The target is a putative flavin-nucleotide-binding protein from bacteria.

Target sequence: MRKMTETEINELVKNSNWATICTVTPDGLPYAIEATYFIDGKYIGFMINPRGRTMQNLKHNPNLILKITQASGDLSKWAGVSLFGTGQNITDSDAIRKGWELLGEVMNTDYTTVTEKCNNTEQRSPYLKCTISQITGRSS

Starting nanobody sequence: EVKLVESGGGLVQPGGSLRLSCAASGSQITYIEKGWYRQTPGKQRDLVADISFLDYPDYGDSVKGRFTISRDNTKNTVYLQMNSLKPEDTAVYYCYGEYTDDTEYWGQGTQVTVSS

Co-folded model of the target and the binder:
Amino acid sequence: MRKMTETEINELVKNSNWATICTVTPDGLPYAIEATYFIDGKYIGFMINPRGRTMQNLKHNPNLILKITQASGDLSKWAGVSLFGTGQNITDSDAIRKGWELLGEVMNTDYTTVTEKCNNTEQRSPYLKCTISQITGRSS
Amino acid sequence: EVKLVESGGGLVQPGGSLRLSCAASGSQITYIEKGWYRQTPGKQRDLVADISFLDYPDYGDSVKGRFTISRDNTKNTVYLQMNSLKPEDTAVYYCYGEYTDDTEYWGQGTQVTVSS
Repeated sequence: MRKMTETEINELVKNSNWATICTVTPDGLPYAIEATYFIDGKYIGFMINPRGRTMQNLKHNPNLILKITQASGDLSKWAGVSLFGTGQNITDSDAIRKGWELLGEVMNTDYTTVTEKCNNTEQRSPYLKCTISQITGRSS
Repeated sequence: EVKLVESGGGLVQPGGSLRLSCAASGSQITYIEKGWYRQTPGKQRDLVADISFLDYPDYGDSVKGRFTISRDNTKNTVYLQMNSLKPEDTAVYYCYGEYTDDTEYWGQGTQVTVSS
């Protein structure tokens, strides 16, 4: 196993769009979900269930890890990137609209109607914006 | 040991162009942002341009539209293309790399002088 280069990390992150979101419960336990992400400027964003455990965990402890992995079927080729940072639920309606548009580009789907209905408060906002503060990557 | 090595500074006439380069050497670390600041005597360093690990650029207001930051993914090198240079662009330009929120690395600086 070796350290990935910046180029390898950049390419993996920009081409995967699928990550495990790791958060900490109020009781200090690990919790994880998988979700599709989009890139919003220098941030990584998700549109996830606003009433879900991940959003609740982040209200209590904003720290998270995003884990992005790839592996061939025979495991001879693999890569894993860890993005450490914090997550914030975004309640600005223009930002939420942009989040749905960006996710729509990733998923090739029009979410415009949902955007108009989901954009007023933390309790209803699906937008998780991740600010990354440290990056590591390892590969075969 | 991490070292940032700058090149490409010099003297140029107003309206001219320069391209600065910044290469990282030594250890393999991944920066969350890399870019350029500049400083004139008696003033603080000002952001010129930076680029995130996702290739998202940001520019200081006074250089927008004239300067372009880019990355060569194959060489781990960051470039600053400076066009339409003005006398007020005269400064020492510093390459920097932000490794974590509270850990930054800086180059030695390269002089850019815009004068007729």

All structures and binding outcomes here are computed predictions, not measurements.

Problem 1. True or false: D55Q, in CDR2, makes the nanobody a weaker predicted binder.

Solution. True, it is predicted to be weaker. The mutation swaps a negative charge for a neutral amide, but neither version has a reliable modelled pose, so contacts cannot explain the loss. The starting design stays.

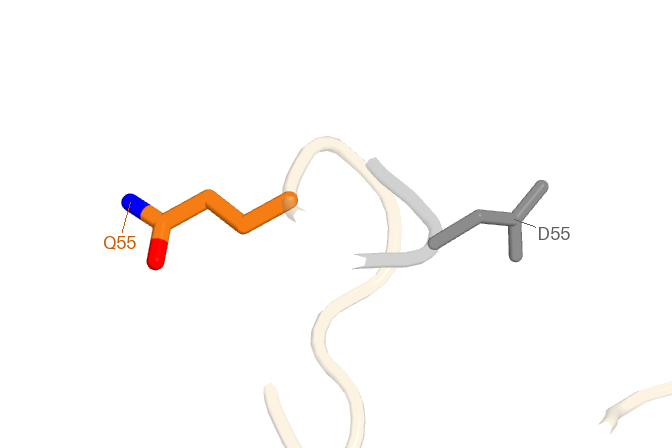
D55Q, with the old binder overlaid on the new pose, the old side chain gray and the new orange; target residues, elsewhere blue, are too distant to draw. Dashes in these pictures mark polar contacts in a single prediction; the discussion ignores those that don't recur across predictions.

Problem 2. Would you expect I29L/E33D/D55M, spanning CDR1 and CDR2, to help the binder engage the target?

Solution. No, it is expected to hinder engagement. The binder's placement remains uncertain, leaving no structural explanation, and the mutations are dropped.

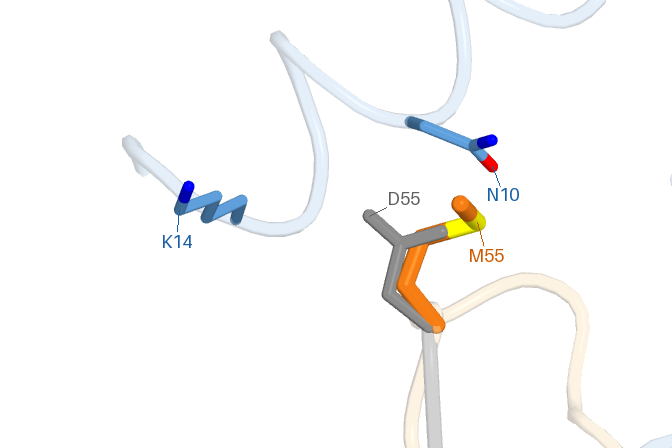
D55M beside target N10 and K14.

Problem 3. Does T30I, in CDR1, render the binder less effective?

Solution. No, it is predicted to bind more effectively. A credible pose emerges, with binder I30 resting against target E6, I9 and I135. Replacing a hydroxyl with more hydrocarbon probably suits the two target isoleucines. T30I is carried forward.

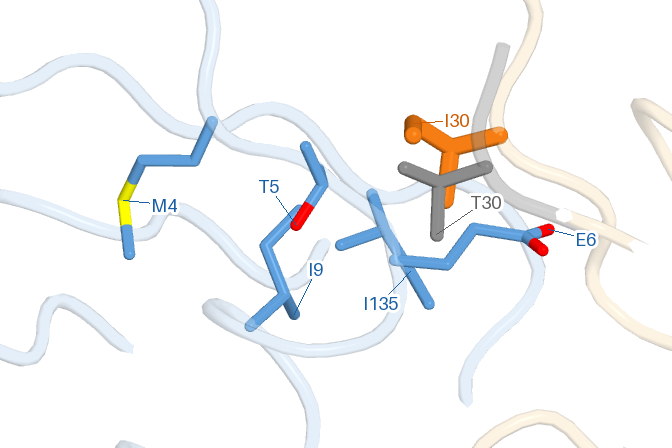
T30I among target M4, T5, E6, I9 and I135.

Problem 4. What does I32P, in CDR1, do to the interaction?

Solution. It greatly loosens the modelled interaction and is discarded. Binder I32 lies against S133 and I135 on a target strand, whereas the proline variant cannot be placed reliably. Proline restricts the backbone and removes its amide hydrogen, which may distort the loop.

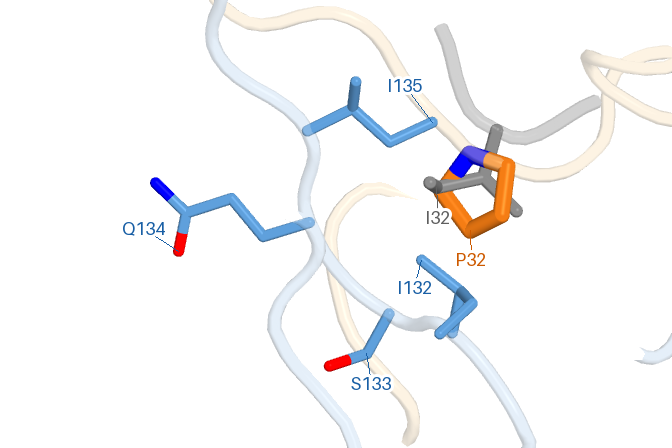
I32P beside target I132, S133, Q134 and I135.

Problem 5. In which direction does E33Q/F53M/T100P, one mutation per CDR, shift affinity?

Solution. Downward; predicted affinity drops steeply. Beforehand, binder E33 forms a salt bridge with target K42, and binder T100 grazes target S133. Binder F53 nestles against target L83, I132 and I135 and makes a backbone hydrogen bond to N10. Afterward there is no dependable pose. Taking the aromatic ring off that hydrophobic patch may hurt, but the three effects cannot be separated. None is kept.

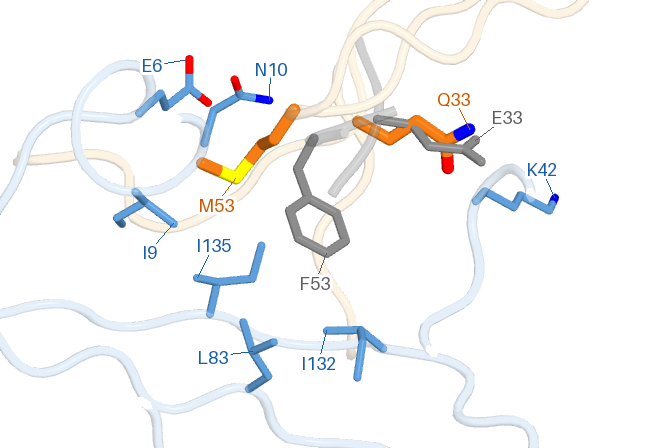
F53M and E33Q overlaid on the earlier pose, with target E6, I9, N10, K42, L83, I132 and I135.

Problem 6. Would E98R, in CDR3, leave binding any different from that of the best design so far?

Solution. Yes, predicted binding is stronger. Neither residue steadily touches the target. Elsewhere, binder I30 gains contact with target T5, and binder E33 loses its salt bridge to target K42. The charge reversal may act indirectly, since these contacts do not clearly explain the gain. E98R joins T30I.

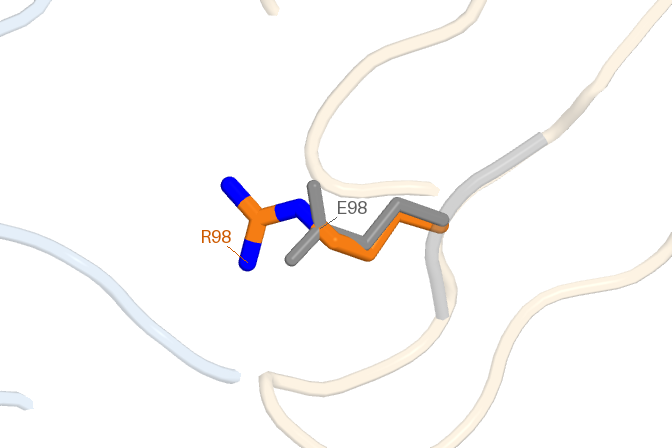
E98R, with no target residue near enough to draw.

Problem 7. True or false: K34H, in CDR1, weakens predicted binding.

Solution. True, and by a wide margin. Binder K34 forms a salt bridge with E6 on a target helix, and with histidine the pose becomes uncertain. Shorter and mostly uncharged, histidine probably cannot sustain that pairing. The binder keeps K34.

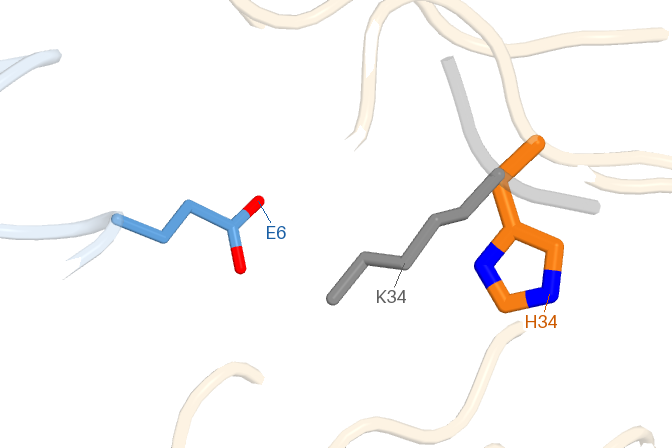
K34H beside target E6.

Problem 8. Would you expect Y31A/F53E/L54M, across CDR1 and CDR2, to help engagement?

Solution. No, it is predicted to hinder engagement severely. Binder Y31 makes a backbone hydrogen bond to target E6, binder F53 covers the hydrophobic patch, and binder L54 sits against target V13, I39 and K42. The variant has no trustworthy pose and is dropped. A carboxylate facing target L83, I132 and I135 is plausibly costly, though this round does not isolate it.

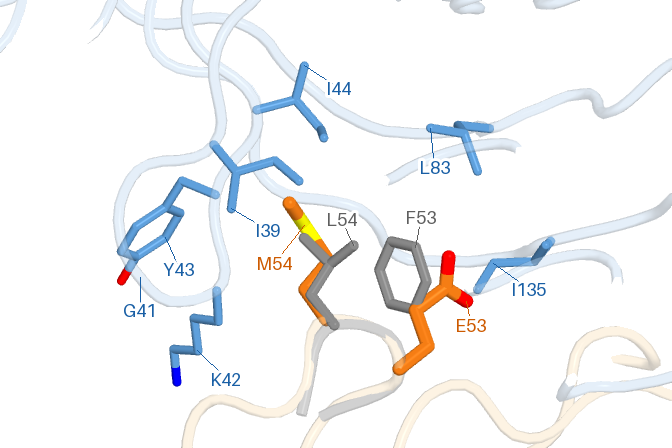
L54M and F53E overlaid on the earlier pose, with target I39, G41, K42, Y43, I44, L83 and I135.

Problem 9. Does D55F, in CDR2, render the binder less effective?

Solution. Yes, its computed binding is far poorer. Binder D55 hydrogen-bonds to target N10 and forms a salt bridge with target K14. A phenylalanine side chain can do neither, which may be why no clear pose remains. D55 stays.

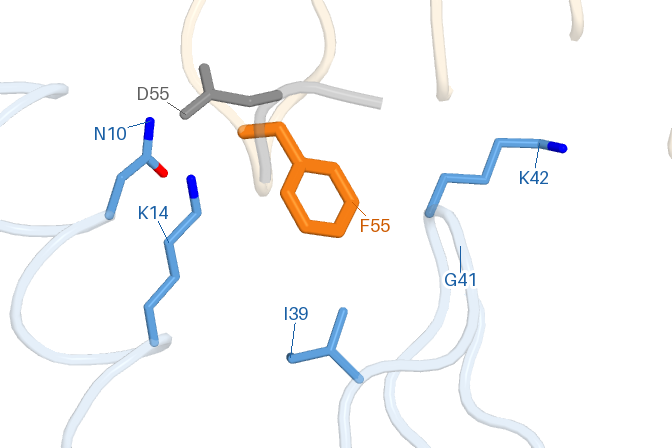
D55F with target N10, K14, I39, G41 and K42.

Problem 10. What does Y56V, in CDR2, do to the interaction?

Solution. It loosens the predicted interaction. Binder Y56 lies across G41 and K42 in a target loop, while valine reaches only G41. Target K42 also loses contact with binder L54, instead meeting binder S52 and forming salt bridges with binder E33 and D50. These new pairings apparently do not repay the lost packing, so Y56 stays.

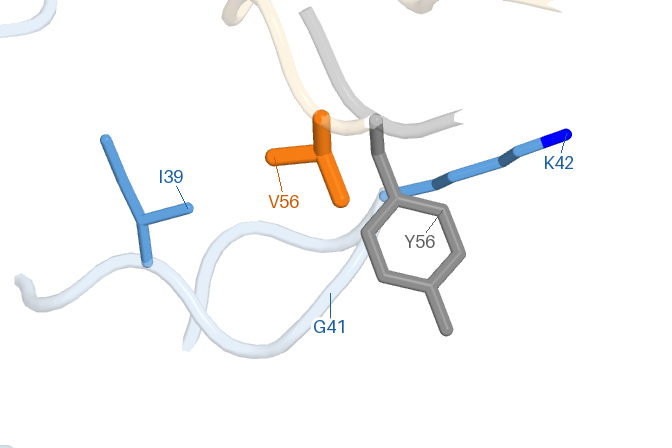
Y56V beside target I39, G41 and K42.

Problem 11. In which direction does I29T/S52V/Y99D, one mutation per CDR, shift affinity?

Solution. Downward; expected affinity falls sharply. The original residues only brush the target: I29 at target E6, S52 at target K42, and Y99 at target S133 and Q134. Such light contacts do not explain why the variant lacks a reliable pose. All three mutations are discarded.

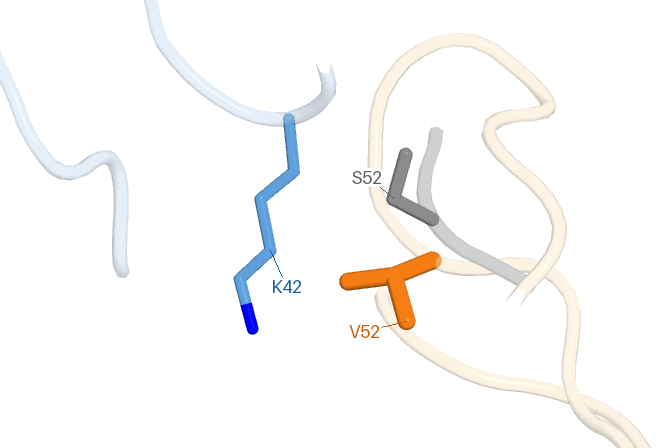
S52V beside target K42.

Problem 12. Would Y31I, in CDR1, leave binding any different from that of the best design so far?

Solution. Yes, modelled binding is weaker. Binder I31 retains the backbone hydrogen bond to target E6 and adds packing against it. Salt bridges also appear from binder E33 to target K42 and from binder R71 to target E6. The added contacts leave the decline unexplained, and Y31 stays.

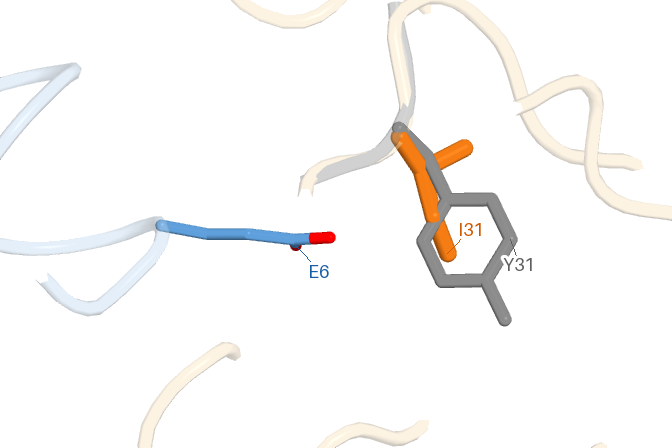
Y31I beside target E6.

Problem 13. True or false: S27D/L54V/D55T, across CDR1 and CDR2, weakens predicted binding.

Solution. True, it weakens greatly, and the pose becomes uncertain. Binder S27 has no lasting target contact. Valine at 54 may fall short of target V13, I39 and K42, and threonine at 55 lacks the charge to pair with target K14. No single mutation can be blamed, and none is kept.

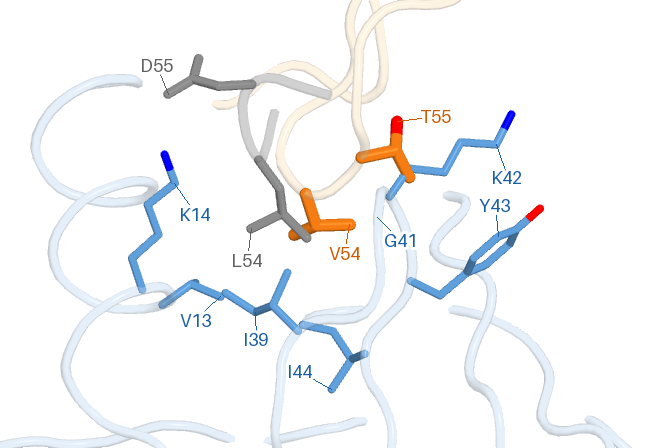
L54V and D55T overlaid on the earlier pose, with target V13, K14, I39, G41, K42, Y43 and I44.

Problem 14. Would you expect D101A, in CDR3, to help engagement?

Solution. Yes, it is predicted to help. Binder D101 only skims target S133, whereas A101 forms a backbone-to-backbone hydrogen bond with it. A small, neutral side chain may let the loop approach the target strand more closely. D101A joins T30I/E98R.

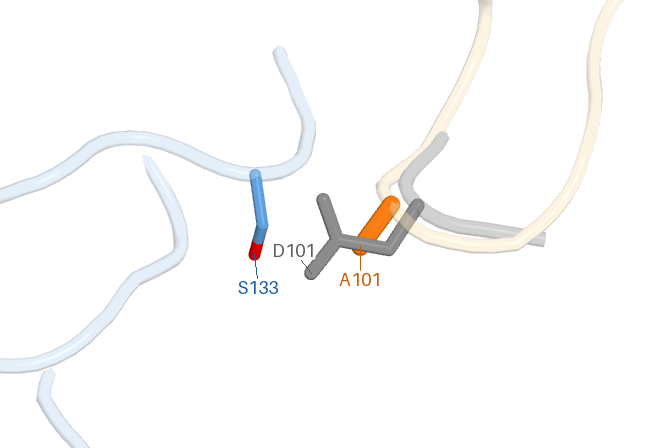
D101A beside target S133.

Problem 15. Does D58E/Y99E/E104T, across CDR2 and CDR3, render the binder less effective?

Solution. No, it is predicted to bind more effectively. Binder D58 has no stable target contact, but E58, one methylene longer, lies against target K42 and forms a salt bridge with it. Binder position 99 still grazes target S133 and Q134, position 104 still makes no steady contact, and binder A101 loses its backbone hydrogen bond. The extra reach at 58 is a plausible but untested explanation. All three mutations are carried forward.

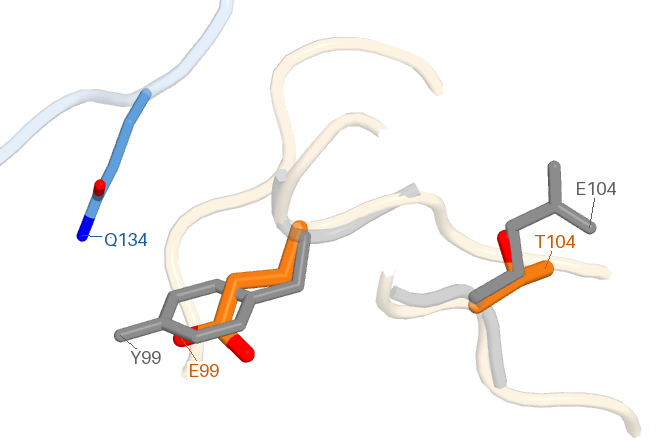
Y99E and E104T with target Q134.

Problem 16. What does I29V/I30T/Y31W, all in CDR1, do to the interaction?

Solution. Nothing notable; the predicted interaction holds. Binder T30 keeps its packing on target I135 but loses E6 and I9. Binder W31 gives up the backbone hydrogen bond and only brushes target E6 and I135, while binder V29 lightly touches target K3 and E6. Binder A101 regains its bond to target S133. Since T30I helps in round 3, the other mutations may offset its reversal here. The best design so far is unchanged.

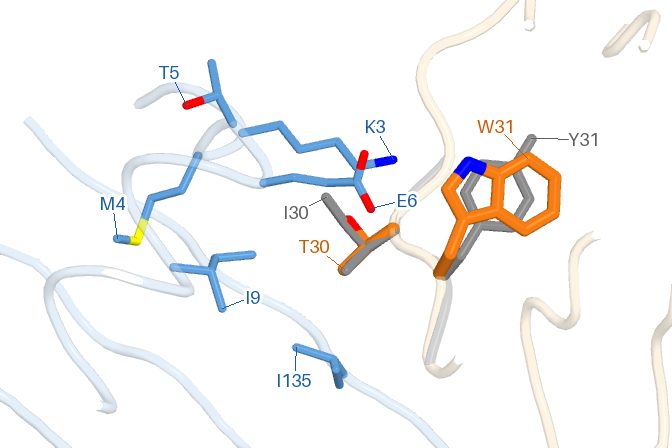
I30T and Y31W with target K3, M4, T5, E6, I9 and I135.

Problem 17. In which direction does Q28S, in CDR1, shift affinity?

Solution. Neither; predicted affinity is about the same. Both polar side chains make only glancing contact with target K3, suggesting that little depends on this choice. Q28S is not adopted.

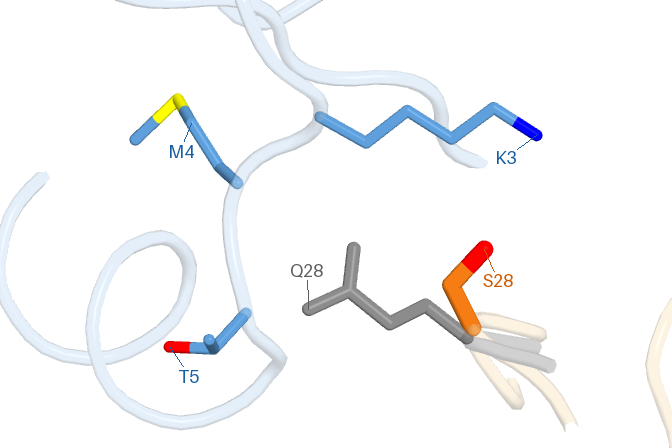
Q28S beside target K3, M4 and T5.

The best design overall comes from round 15 and carries T30I/D58E/E98R/Y99E/D101A/E104T. It is predicted to bind far better than the start, with moderate confidence in the modelled interface.

Final sequence: EVKLVESGGGLVQPGGSLRLSCAASGSQIIYIEKGWYRQTPGKQRDLVADISFLDYPEYGDSVKGRFTISRDNTKNTVYLQMNSLKPEDTAVYYCYGRETADTTYWGQGTQVTVSS

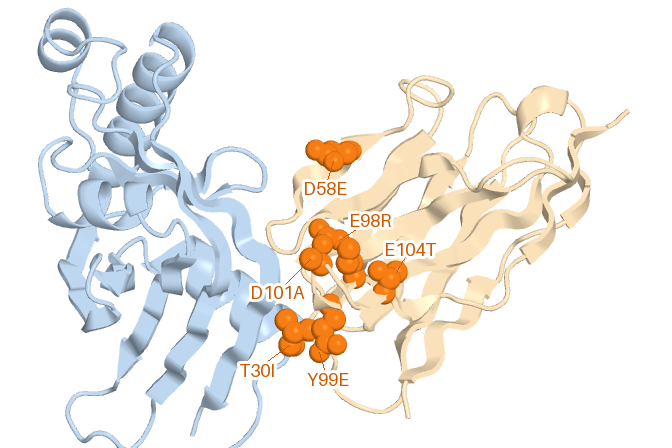
The final complex, with the target pale blue, the binder pale orange and side chains that differ from the start as orange spheres.

The predictions favor a binder that holds this target mainly through CDR1 and CDR2. They prefer hydrophobic side chains at four binder positions: I30 against target I9 and I135, I32 along target S133 to I135, F53 on target L83, I132 and I135, and L54 against target V13 and I39. The evidence for F53 and L54 comes only from contacts and combined mutations. An aromatic ring at binder position 56 appears to suit the target loop at G41 and K42.

Around this packing, the models favor complementary charges: binder K34 for target E6, binder D55 for target K14, and probably binder E58 for target K42. Binder Y31 and framework N73 add backbone hydrogen bonds to target E6 and T7 respectively. In CDR3, binder T100 rests on target Q134, and alanine at 101 and arginine at 98 are preferred over the original acidic residues.

The predictions argue against proline at binder position 32, histidine at 34, replacing the tyrosines at 31 or 56 with smaller branched residues, and removing the negative charge at 55. Extra salt bridges alone are no guarantee of better predicted binding.